# Fitting an antibody to a helix-turn-helix protein

A surface that sets charged loop residues beside hydrophobic helix faces poses two chemical problems at once. A binder must compensate the charges it takes out of water, and it must match the shape of the nonpolar side chains it covers. The target here, a helix-turn-helix domain protein from Clostridiaceae, presented such a surface to an antibody Fv. All structures and outcomes below were computed by structure prediction, not measured, and real binding may differ.

Target sequence: MLSDNIKRLMTVKNITSKKLAEMVGVSPTHISYILNNKREPSMELLNKIATALGVSIDEVFQTKSLNEPSSSSKNTSHDEKKKQISTVAAHLEEKNLTPQKLKLLNDYIDILFNDEF

Starting antibody: VH: EVQLQESGPSLVKPSQTLSLTCSVTGDSITIGQWSWIRKFPGNKLEYMGYIYDDGETGYHPSLKSRISITRDTSKNQYYLQLNSVTTEDTATYYCASNFHEVWGAGTTVTVSS VL: DIVLTQSPATLSVTPGDSVSLSCRASQSIYKMLHWYQQKSHESPRLLIKYATDLMSGIPSRFSGSGSGTDFTLSINSVETEDFGMYFCQQSYTSHKTFGGGTKLEIK

The two are predicted to dock like this:
């Protein structure tokens, strides 16, 4: 799904749904509804999402079937999960966390774990 | 499960206003995107417009001067109003939700003298 | 306006055949193309979103491909419940449009 790829890119780029909403000029609810398939995103919004995530529009449409990186990863264990968590933590350590940024991160974490993206 | 049901007149005279209701059960219209689509004789489909959960609307440009989509959240209903109809507005009208994953059964409206 | 041209207009097949239905857009719409099925006396049903994403509950014999201007809906081993109309729809513009449809009928 397009929404799953956007969520994956958000995780990789360490961008919360609240921050993404701010960057593209829509409400956090609007982004949440797109990510949960409750609203259909416009092409204009998809272009803004791609820009905010620092990726091409083609990458936004990418499924796991894109073979170039083929990092394919179906057989890798929960070591991959730990690596992903560590990547987020390391990225946070490199950043200058402000109280506002911390709040945005906490909101995103709540969304990821309570709603089962 | 989400269910949508269209209701309204089956016959409307030219130059009158067509008014249809979509009654929604199983989900709140305050969440997501809610649409009107029509199917002309000859199996041609036209996307007429939508209303978002926050009340904002978008309309097909060819209909923008004649169309209005509104809602009543307390009744969990949304509405189509199409002004100044002609015989070319004869169609089956559908309401639909969430990338059109669930559609109503449709209601056939004939515009005739 | 973006015009979607579906071909063929009618496709007559025997159950068990594999088929491909074409949708061509008048300009690039990236992957903003969706496929619907409408059987007799039923409302349309969404099969595929964004050219390739199969909807939940749709049999795996359905698949979609394409991007840009050329799109294909494929049915591997047609079953009797698959006969009906198939429409493509673009969401690239707010002025959304449908193709003219392909009728899949029993030979």
């Amino acid at each position: 799904m397009l929404s799953d790829n956007i969520k994956r890119l958000m995780t990789v780029k360490n961008i919360t749904s609240k921050k993404l909403a701010e960057m593209v000029g829509v409400s956090p609810t609007h982004i949440s509804y797109i990510l949960n398939n409750k609203r259909e995103p416009s092409m204009e919004l998809l272009n803004k999402i791609a820009t905010a995530l620092g990726v091409s529009i083609d990458e936004v449409f990418q499924t796991k079937s894109l073979n170039e990186p083929s990092s394919s990863s179906k057989n890798t264990s929960h070591d991959e999960k730990k690596k992903q968590i560590s990547t987020v933590a390391a990225h946070l350590e490199e950043k200058n966390l402000t109280p506002q940024k911390l709040k945005l991160l906490n909101d995103y974490i709540d969304i990821l774990f309570n709603d089962e993206f | 499960e989400v269910q949508l049901q269209e209701s309204g007149p089956s016959l409307v005279k030219p130059s009158q206003t067509l008014s249809l209701t979509c009654s929604v059960t199983g989900d709140s219209i305050t969440i997501g995107q809610w649409s009107w689509i029509r199917k002309f004789p000859g199996n041609k489909l036209e996307y007429m417009g939508y209303i978002y959960d926050d009340g904002e609307t978008g309309y097909h440009p060819s209909l923008k001067s004649r169309i209005s989509i509104t809602r009543d959240t307390s009744k969990n209903q949304y509405y189509l109003q199409l002004n100044s109809v002609t015989t070319e507005d004869t169609a089956t009208y559908y309401c639909a939700s969430n990338f059109h994953e669930v559609w109503g059964a449709g209601t056939t409206v004939t515009v005739s003298s | 306006d973006i015009v979607l041209t579906q071909s063929p207009a009618t496709l007559s097949v025997t159950p068990g055949d594999s088929v491909s239905l074409s949708c061509r857009a008048s300009q690039s719409i990236y992957k903003m193309l969706h496929w619907y099925q409408q059987k007799s006396h039923e409302s349309p049903r969404l099969l595929i979103k964004y050219a390739t994403d199969l909807m939940s509950g749709i049999p795996s014999r359905f698949s979609g491909s394409g991007s840009g201007t050329d799109f294909t809906l494929s049915i591997n081993s047609v079953e009797t419940e698959d006969f009906g109309m198939y429409f493509c729809q673009q969401s690239y513009t707010s002025h959304k449009t449908f193709g003219g449809g392909t009728k899949l009928e029993i030979k």

HC and LC denote the antibody's heavy and light chains, each numbered sequentially from its first residue. In the starting model, the HC faced target Tyr33 and the loop from Asn37 to Glu40. The LC covered the target's N terminus and its helical residues Met43, Leu46, Ile57 and Phe61. Each round made substitutions in the best design so far.

## Contacts across both chains

Round 1 changed HC phenylalanine 99 to serine, LC tyrosine 50 to serine and LC tyrosine 92 to isoleucine. The predicted effect was much weaker binding. From CDR-H3, L2 and L3, these rings had rested against target Asn37 and Glu40, Leu2, and Met43, respectively. The variant could not be placed reliably on the target. Losing so much aromatic surface was a plausible cause, though no single substitution could be blamed.

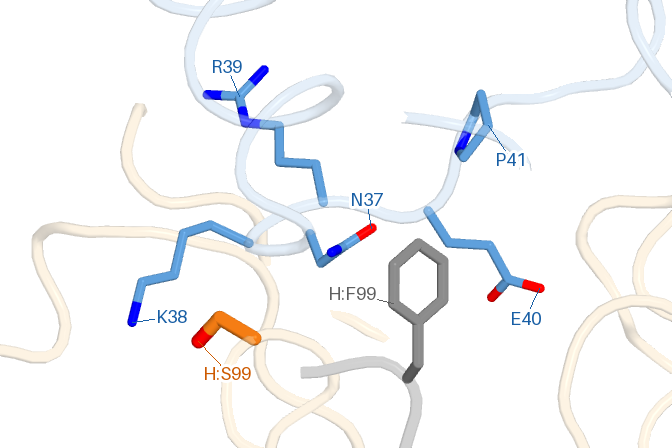
HC phenylalanine 99 to serine, laid onto the earlier pose near target Asn37 to Pro41, with the old side chain gray, the new one orange and the target blue. These views use one predicted model apiece and draw its polar contacts as dashes; the description keeps to bonds found in a majority of the models.

Round 2 combined HC isoleucine 31 to valine and glycine 32 to isoleucine, both in CDR-H1, with LC lysine 31 to methionine in CDR-L1. Its predicted binding was judged far worse, and its position was uncertain. HC Ile31 had lain against target Tyr33 and Lys38, and LC Lys31 against target Phe61. HC Gly32 had only grazed the target, but a branched side chain there may have crowded the loop.

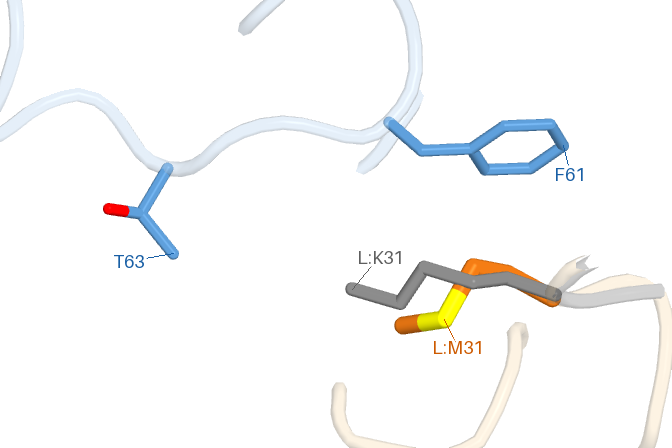
LC lysine 31 to methionine, beside target Phe61 and Thr63.

## CDR-H2 and CDR-L2

In round 3, HC aspartate 53 to glutamine shifted predicted binding unfavorably. This CDR-H2 aspartate had touched target Tyr33 and formed a salt bridge with target Arg39. Glutamine is longer and neutral, so it cannot supply that charge pairing. This probably mattered, although the model was too uncertain to show where the amide went.

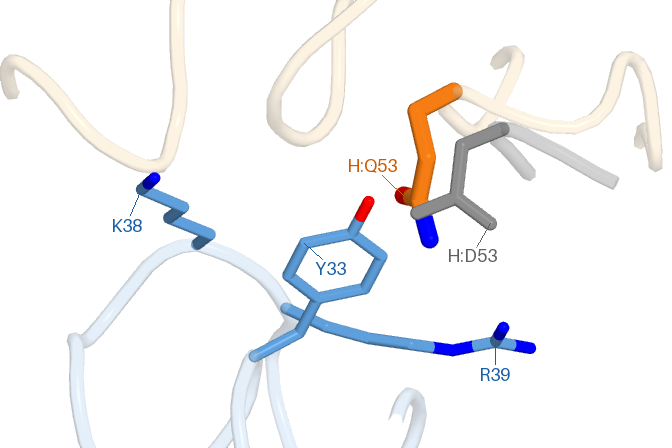
HC aspartate 53 to glutamine, near target Tyr33, Lys38 and Arg39.

Round 4 changed LC tyrosine 50 to isoleucine, and the expected effect was much weaker binding. The CDR-L2 tyrosine had leaned on target Leu2, and without it no dependable arrangement emerged. Since isoleucine is also hydrophobic, the position appeared to need something more, perhaps the reach or flat face of the ring.

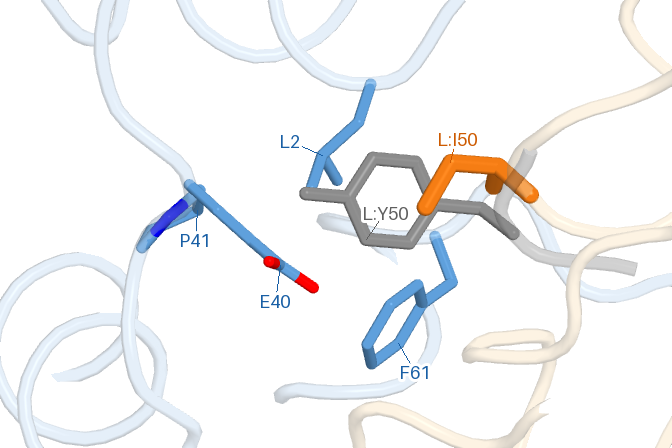
LC tyrosine 50 to isoleucine, among target Leu2, Glu40, Pro41 and Phe61.

Round 5 changed HC aspartate 53 to threonine, LC tyrosine 50 to proline and LC lysine 96 to arginine. Predicted binding was judged far worse, again without a trustworthy complex. The substitutions removed a charge facing target Arg39 and the ring beside target Leu2. In CDR-L3, LC Lys96 had paired with target Glu40. Arginine kept the positive charge, but its own effect could not be separated out.

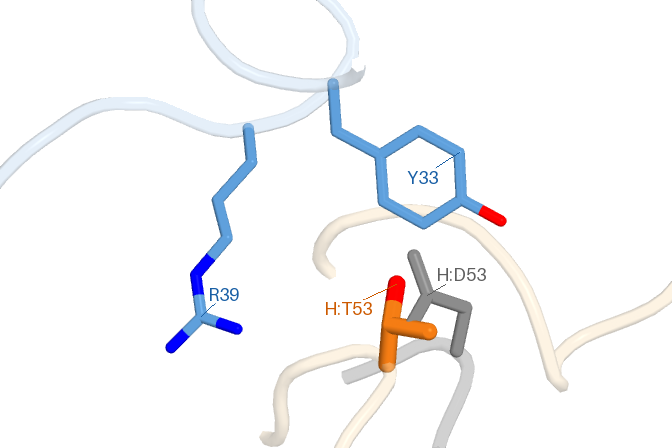
HC aspartate 53 to threonine, beside target Tyr33 and Arg39.

In round 6, HC tyrosine 52 to tryptophan shifted predicted binding sharply downward. This CDR-H2 ring had lain along target Arg39. Aromatic rings generally suit arginine, yet the variant found no convincing fit, suggesting that the larger indole lacked room or that the hydroxyl was missed.

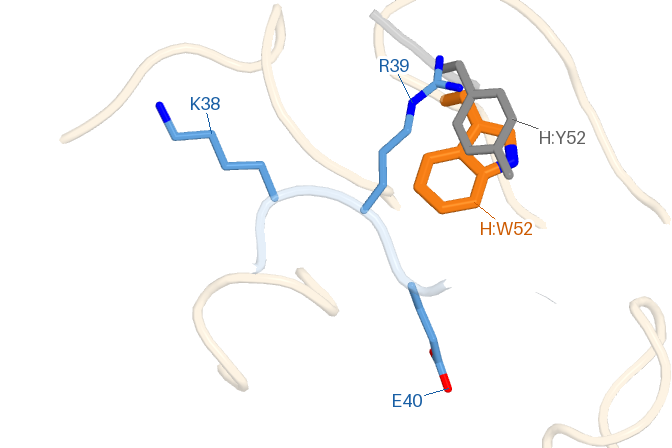
HC tyrosine 52 to tryptophan, next to target Lys38, Arg39 and Glu40.

## CDR-H3, CDR-L1 and their neighbors

Round 7 paired HC asparagine 98 to tyrosine with LC tyrosine 30 to phenylalanine. The predicted effect was stronger binding, and both were carried forward. In CDR-H3, the asparagine had only brushed target Asn37 and Lys38, whereas tyrosine spread along the loop from Asn37 to Glu40. In CDR-L1, phenylalanine kept the contacts with target Met43, Ile57 and Phe61 while shedding a polar hydroxyl. Broader loop coverage, a more nonpolar ring or both could have explained the gain.

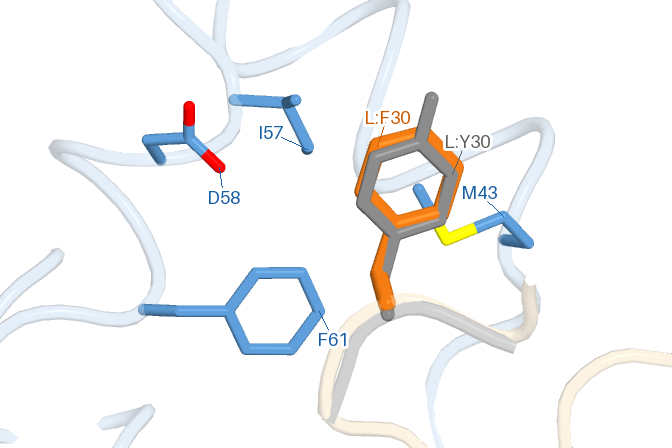
LC tyrosine 30 to phenylalanine, beside target Met43, Ile57, Asp58 and Phe61.

Round 8 tried HC aspartate 53 to asparagine, HC tyrosine 98 to phenylalanine and LC tyrosine 50 to lysine. Its predicted binding was judged far worse, and its placement was unreliable. The variant lost a charge at target Arg39, the hydroxyl of the ring along the target loop, and the ring at target Leu2. HC 53 and LC 50 had each proved sensitive alone, so little could be concluded about that hydroxyl.

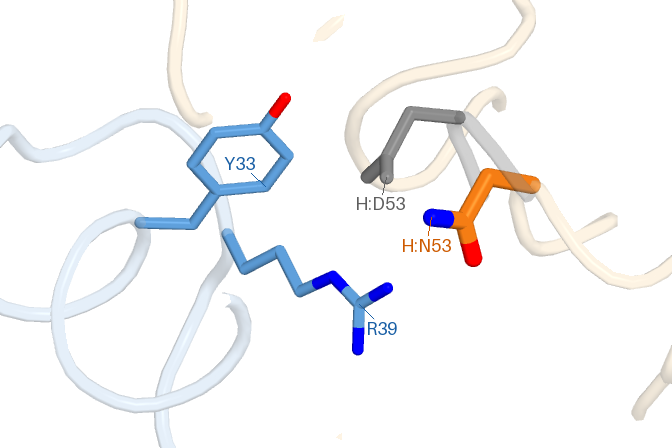
HC aspartate 53 to asparagine, laid onto the earlier pose beside target Tyr33 and Arg39.

In round 9, HC threonine 30 to leucine with LC phenylalanine 30 to methionine shifted predicted binding strongly for the worse. The CDR-H1 leucine, like the threonine, scarcely reached target Tyr33, and the methionine still met target Met43, Ile57 and Phe61. The contacts therefore did not explain the loss, though a flexible chain may have filled the patch less well than a rigid ring.

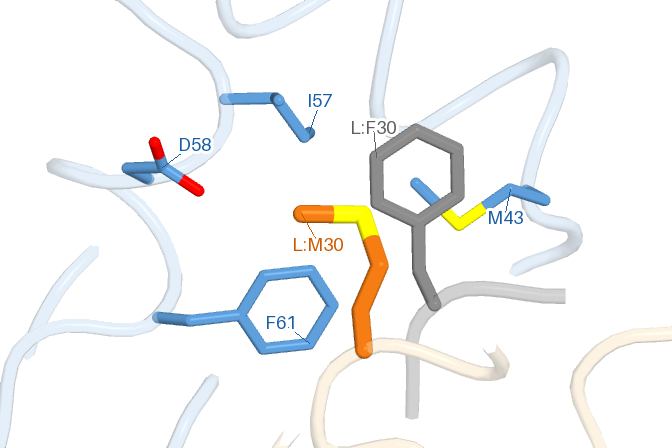
LC phenylalanine 30 to methionine, facing target Met43, Ile57, Asp58 and Phe61.

Round 10 changed HC histidine 100 to arginine, LC methionine 32 to leucine and LC threonine 52 to serine. The expected effect was stronger binding, and all three were retained. The CDR-H3 histidine had made no lasting contact, but arginine formed a salt bridge with target Glu40. The CDR-L1 leucine preserved methionine's contacts with target Met43, Leu46 and Phe61, while LC 52 in CDR-L2 stayed clear of the target.

Nearby, HC Gln33 gained contact with target Arg39, while HC Tyr98, HC Phe99 and LC Met55 withdrew from target Glu40, Lys38 and Met1, respectively. The new charge pair was an attractive explanation for the gain, but it was not tested alone.

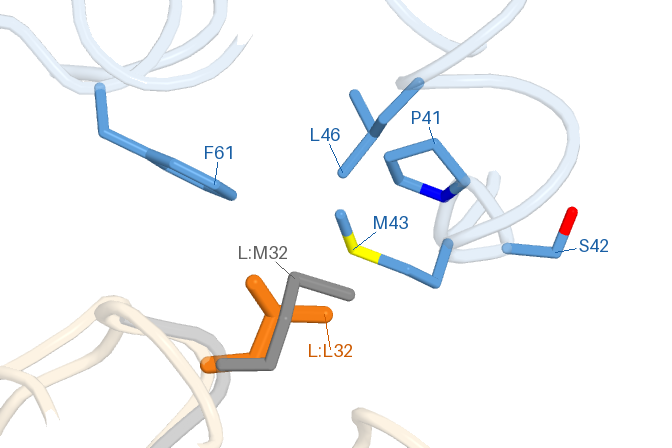
LC methionine 32 to leucine, among target Pro41, Ser42, Met43, Leu46 and Phe61.

## CDR-H1 at the target's Tyr33 and Lys38

Round 11 compared HC isoleucine 31 to tyrosine with the best design so far, and its predicted binding was judged worse. Both side chains lay against target Tyr33 and Lys38, so the contacts offered no clear reason. The compact isoleucine may simply have fitted better.

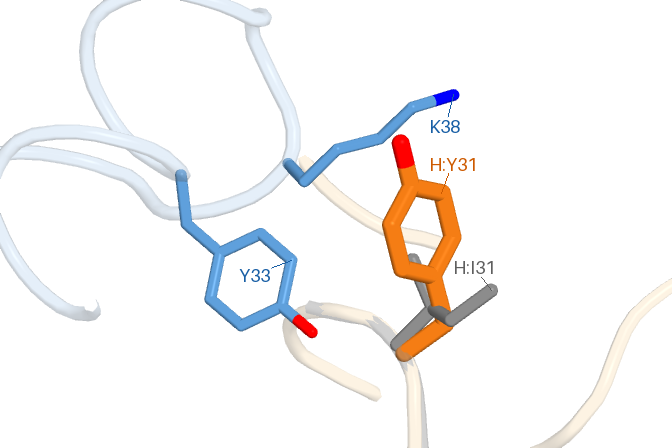
HC isoleucine 31 to tyrosine near target Tyr33 and Lys38, with the old binder laid onto the new pose.

In round 12, HC isoleucine 31 to glycine with LC lysine 49 to serine shifted predicted binding unfavorably. Glycine kept only a faint touch on target Tyr33 and Lys38. At the framework position LC 49, serine still skimmed target Met1 but no longer Asn37. HC Thr30 gained a backbone hydrogen bond to target Tyr33, while HC Gln33 lost contact with target Arg39. The new bond apparently did not offset the lost packing.

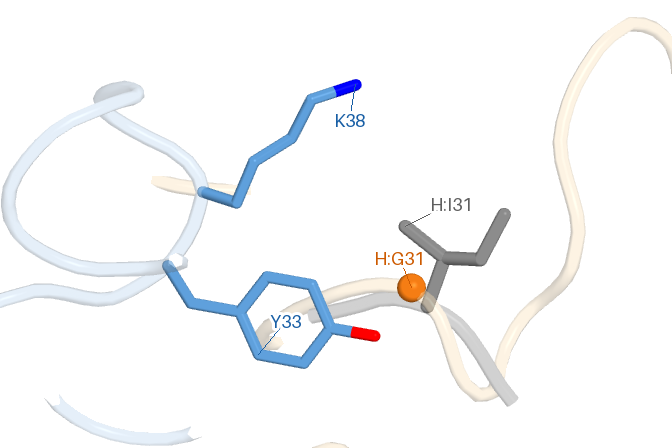
HC isoleucine 31 to glycine, beside target Tyr33 and Lys38.

## Around the target's Glu40 and Met43

Round 13 combined HC tyrosine 98 to tryptophan with LC leucine 32 to alanine. The predicted effect was much weaker binding. Tryptophan met target Glu40 in place of Lys38, and alanine retained target Phe61 but fell short of Met43 and Leu46. HC Tyr52 gained a hydrogen bond to the target Glu40 backbone, while HC Gln33 left target Arg39. A gap over the helices or a disturbed fit at the loop could have been responsible.

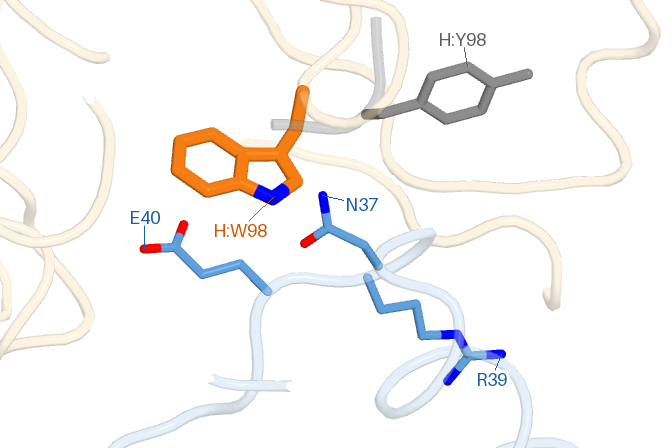
HC tyrosine 98 to tryptophan near target Asn37, Arg39 and Glu40, with the old binder laid onto the new pose.

Round 14 changed HC glutamine 33 to methionine, HC tyrosine 98 to asparagine and LC leucine 32 to methionine. Predicted binding was judged far worse. In CDR-H1, Gln33 had touched target Arg39 and hydrogen-bonded to the backbone at target Lys38 and Glu40, whereas methionine merely grazed Glu40. HC Asn98 traded ring contact with target Lys38 for a bond to its backbone, and LC Lys96 lost its salt bridge with target Glu40. LC Met32 kept leucine's partners, so the damage probably lay at the loop, though the two reversions shared suspicion with HC Met33.

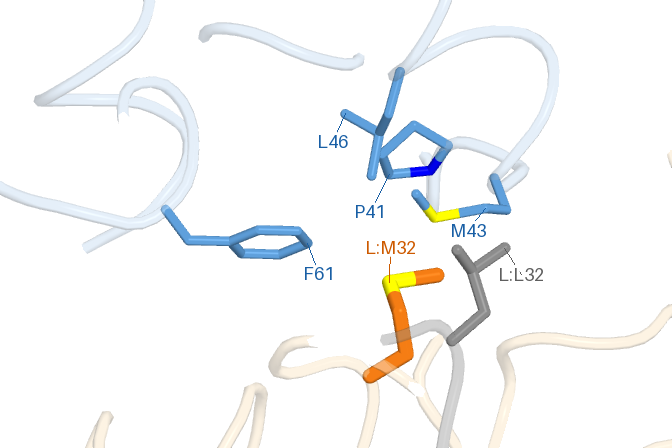
LC leucine 32 to methionine, near target Pro41, Met43, Leu46 and Phe61.

In round 15, LC tyrosine 92 to leucine shifted predicted binding steeply downward. Leucine still touched target Met43, but LC Leu32 no longer did. The CDR-L3 ring may have both covered that methionine and supported the neighboring packing, which a smaller aliphatic side chain could not reproduce.

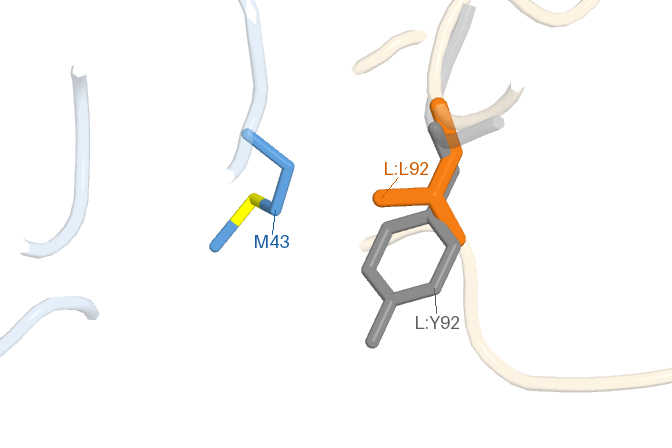
LC tyrosine 92 to leucine, beside target Met43.

Round 16 changed HC phenylalanine 99 to leucine. The computed effect was stronger binding, and the substitution was kept. The ring had by then been resting only on target Glu40, whereas leucine also reached Asn37 and Arg39. LC Lys49 gained a salt bridge with target Glu40, and HC Gln33 closed against that residue, although LC Ser91 lost its hydrogen bond to it. LC Tyr50 also reached target Met1. A smaller side chain that remained hydrophobic seemed to let the surfaces settle closer.

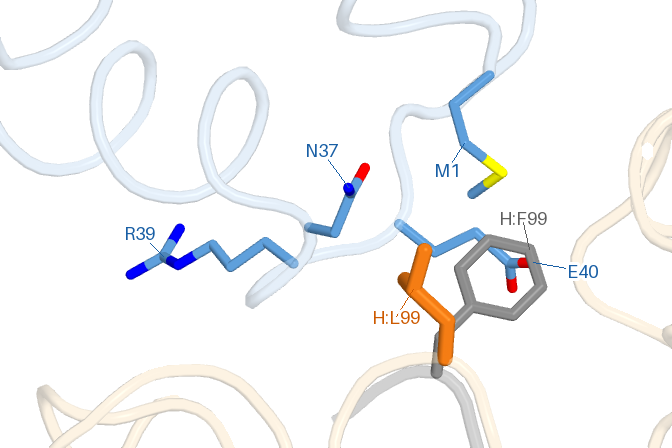
HC phenylalanine 99 to leucine, among target Met1, Asn37, Arg39 and Glu40.

## The target's Arg39 and N terminus

Round 17 tested HC aspartate 54 to glycine, and its predicted binding was judged far worse. The CDR-H2 salt bridge with target Arg39 gave way to a marginal touch, and HC Leu99 also lost contact with that arginine. The carboxylate probably helped hold Arg39 in place, and glycine may also have loosened the antibody loop.

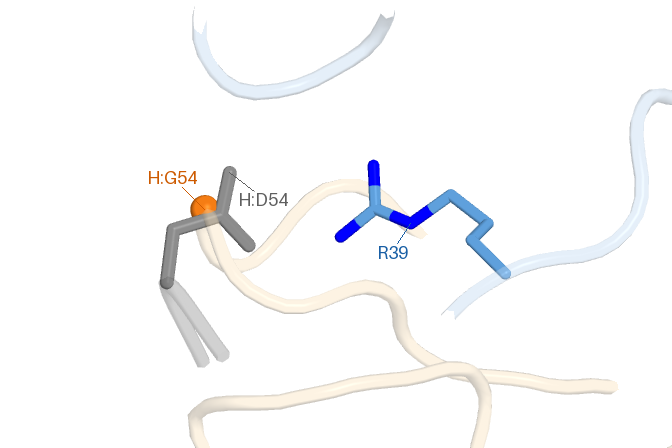
HC aspartate 54 to glycine, beside target Arg39.

In round 18, LC tyrosine 50 to methionine shifted predicted binding heavily for the worse. Methionine kept target Leu2 but exchanged Met1 for Phe61, and the salt bridge between LC Lys49 and target Glu40 disappeared. As with isoleucine, hydrophobicity alone did not seem to replace the tyrosine.

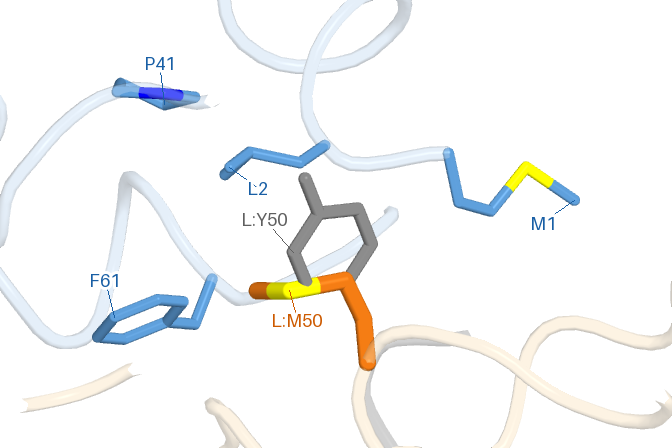
LC tyrosine 50 to methionine, near target Met1, Leu2, Pro41 and Phe61.

## What the site asks of a binder

The best design overall came from round 16. It carried HC Tyr98, Leu99 and Arg100 with LC Phe30, Leu32 and Ser52. Its interface was modelled with confidence, and its predicted binding was far better than that of the starting antibody.

Final antibody: VH: EVQLQESGPSLVKPSQTLSLTCSVTGDSITIGQWSWIRKFPGNKLEYMGYIYDDGETGYHPSLKSRISITRDTSKNQYYLQLNSVTTEDTATYYCASYLREVWGAGTTVTVSS VL: DIVLTQSPATLSVTPGDSVSLSCRASQSIFKLLHWYQQKSHESPRLLIKYASDLMSGIPSRFSGSGSGTDFTLSINSVETEDFGMYFCQQSYTSHKTFGGGTKLEIK

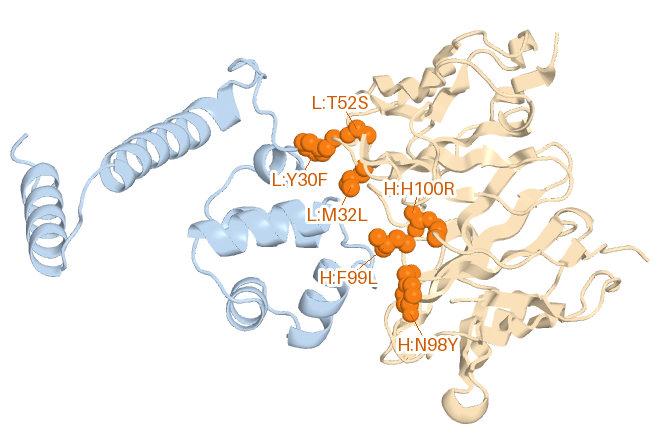
The whole final complex, with the target pale blue, the antibody pale orange and side chains that differ from the start as orange spheres.

At the target loop, the predictions favored complementary charges and close packing. Target Arg39 was best served by aspartates at HC 53 and 54 with tyrosine at HC 52. Target Glu40 paired with HC Arg100, LC Lys49 and LC Lys96, while HC Gln33 bonded to the loop backbone. Medium-sized aliphatic residues suited HC 31 and 99, with tyrosine at HC 98 against target Lys38.

On the hydrophobic side, the predictions favored phenylalanine at LC 30 and leucine at LC 32 over the patch formed by target Met43, Leu46, Ile57 and Phe61, although neither was tested alone. They also favored tyrosine at LC 92 against target Met43, and at LC 50 against target Met1 and Leu2. They argued against removing either CDR-H2 charge, enlarging HC 31 or 52, and exchanging those LC tyrosines for nonaromatic side chains, even ones that still reach the target.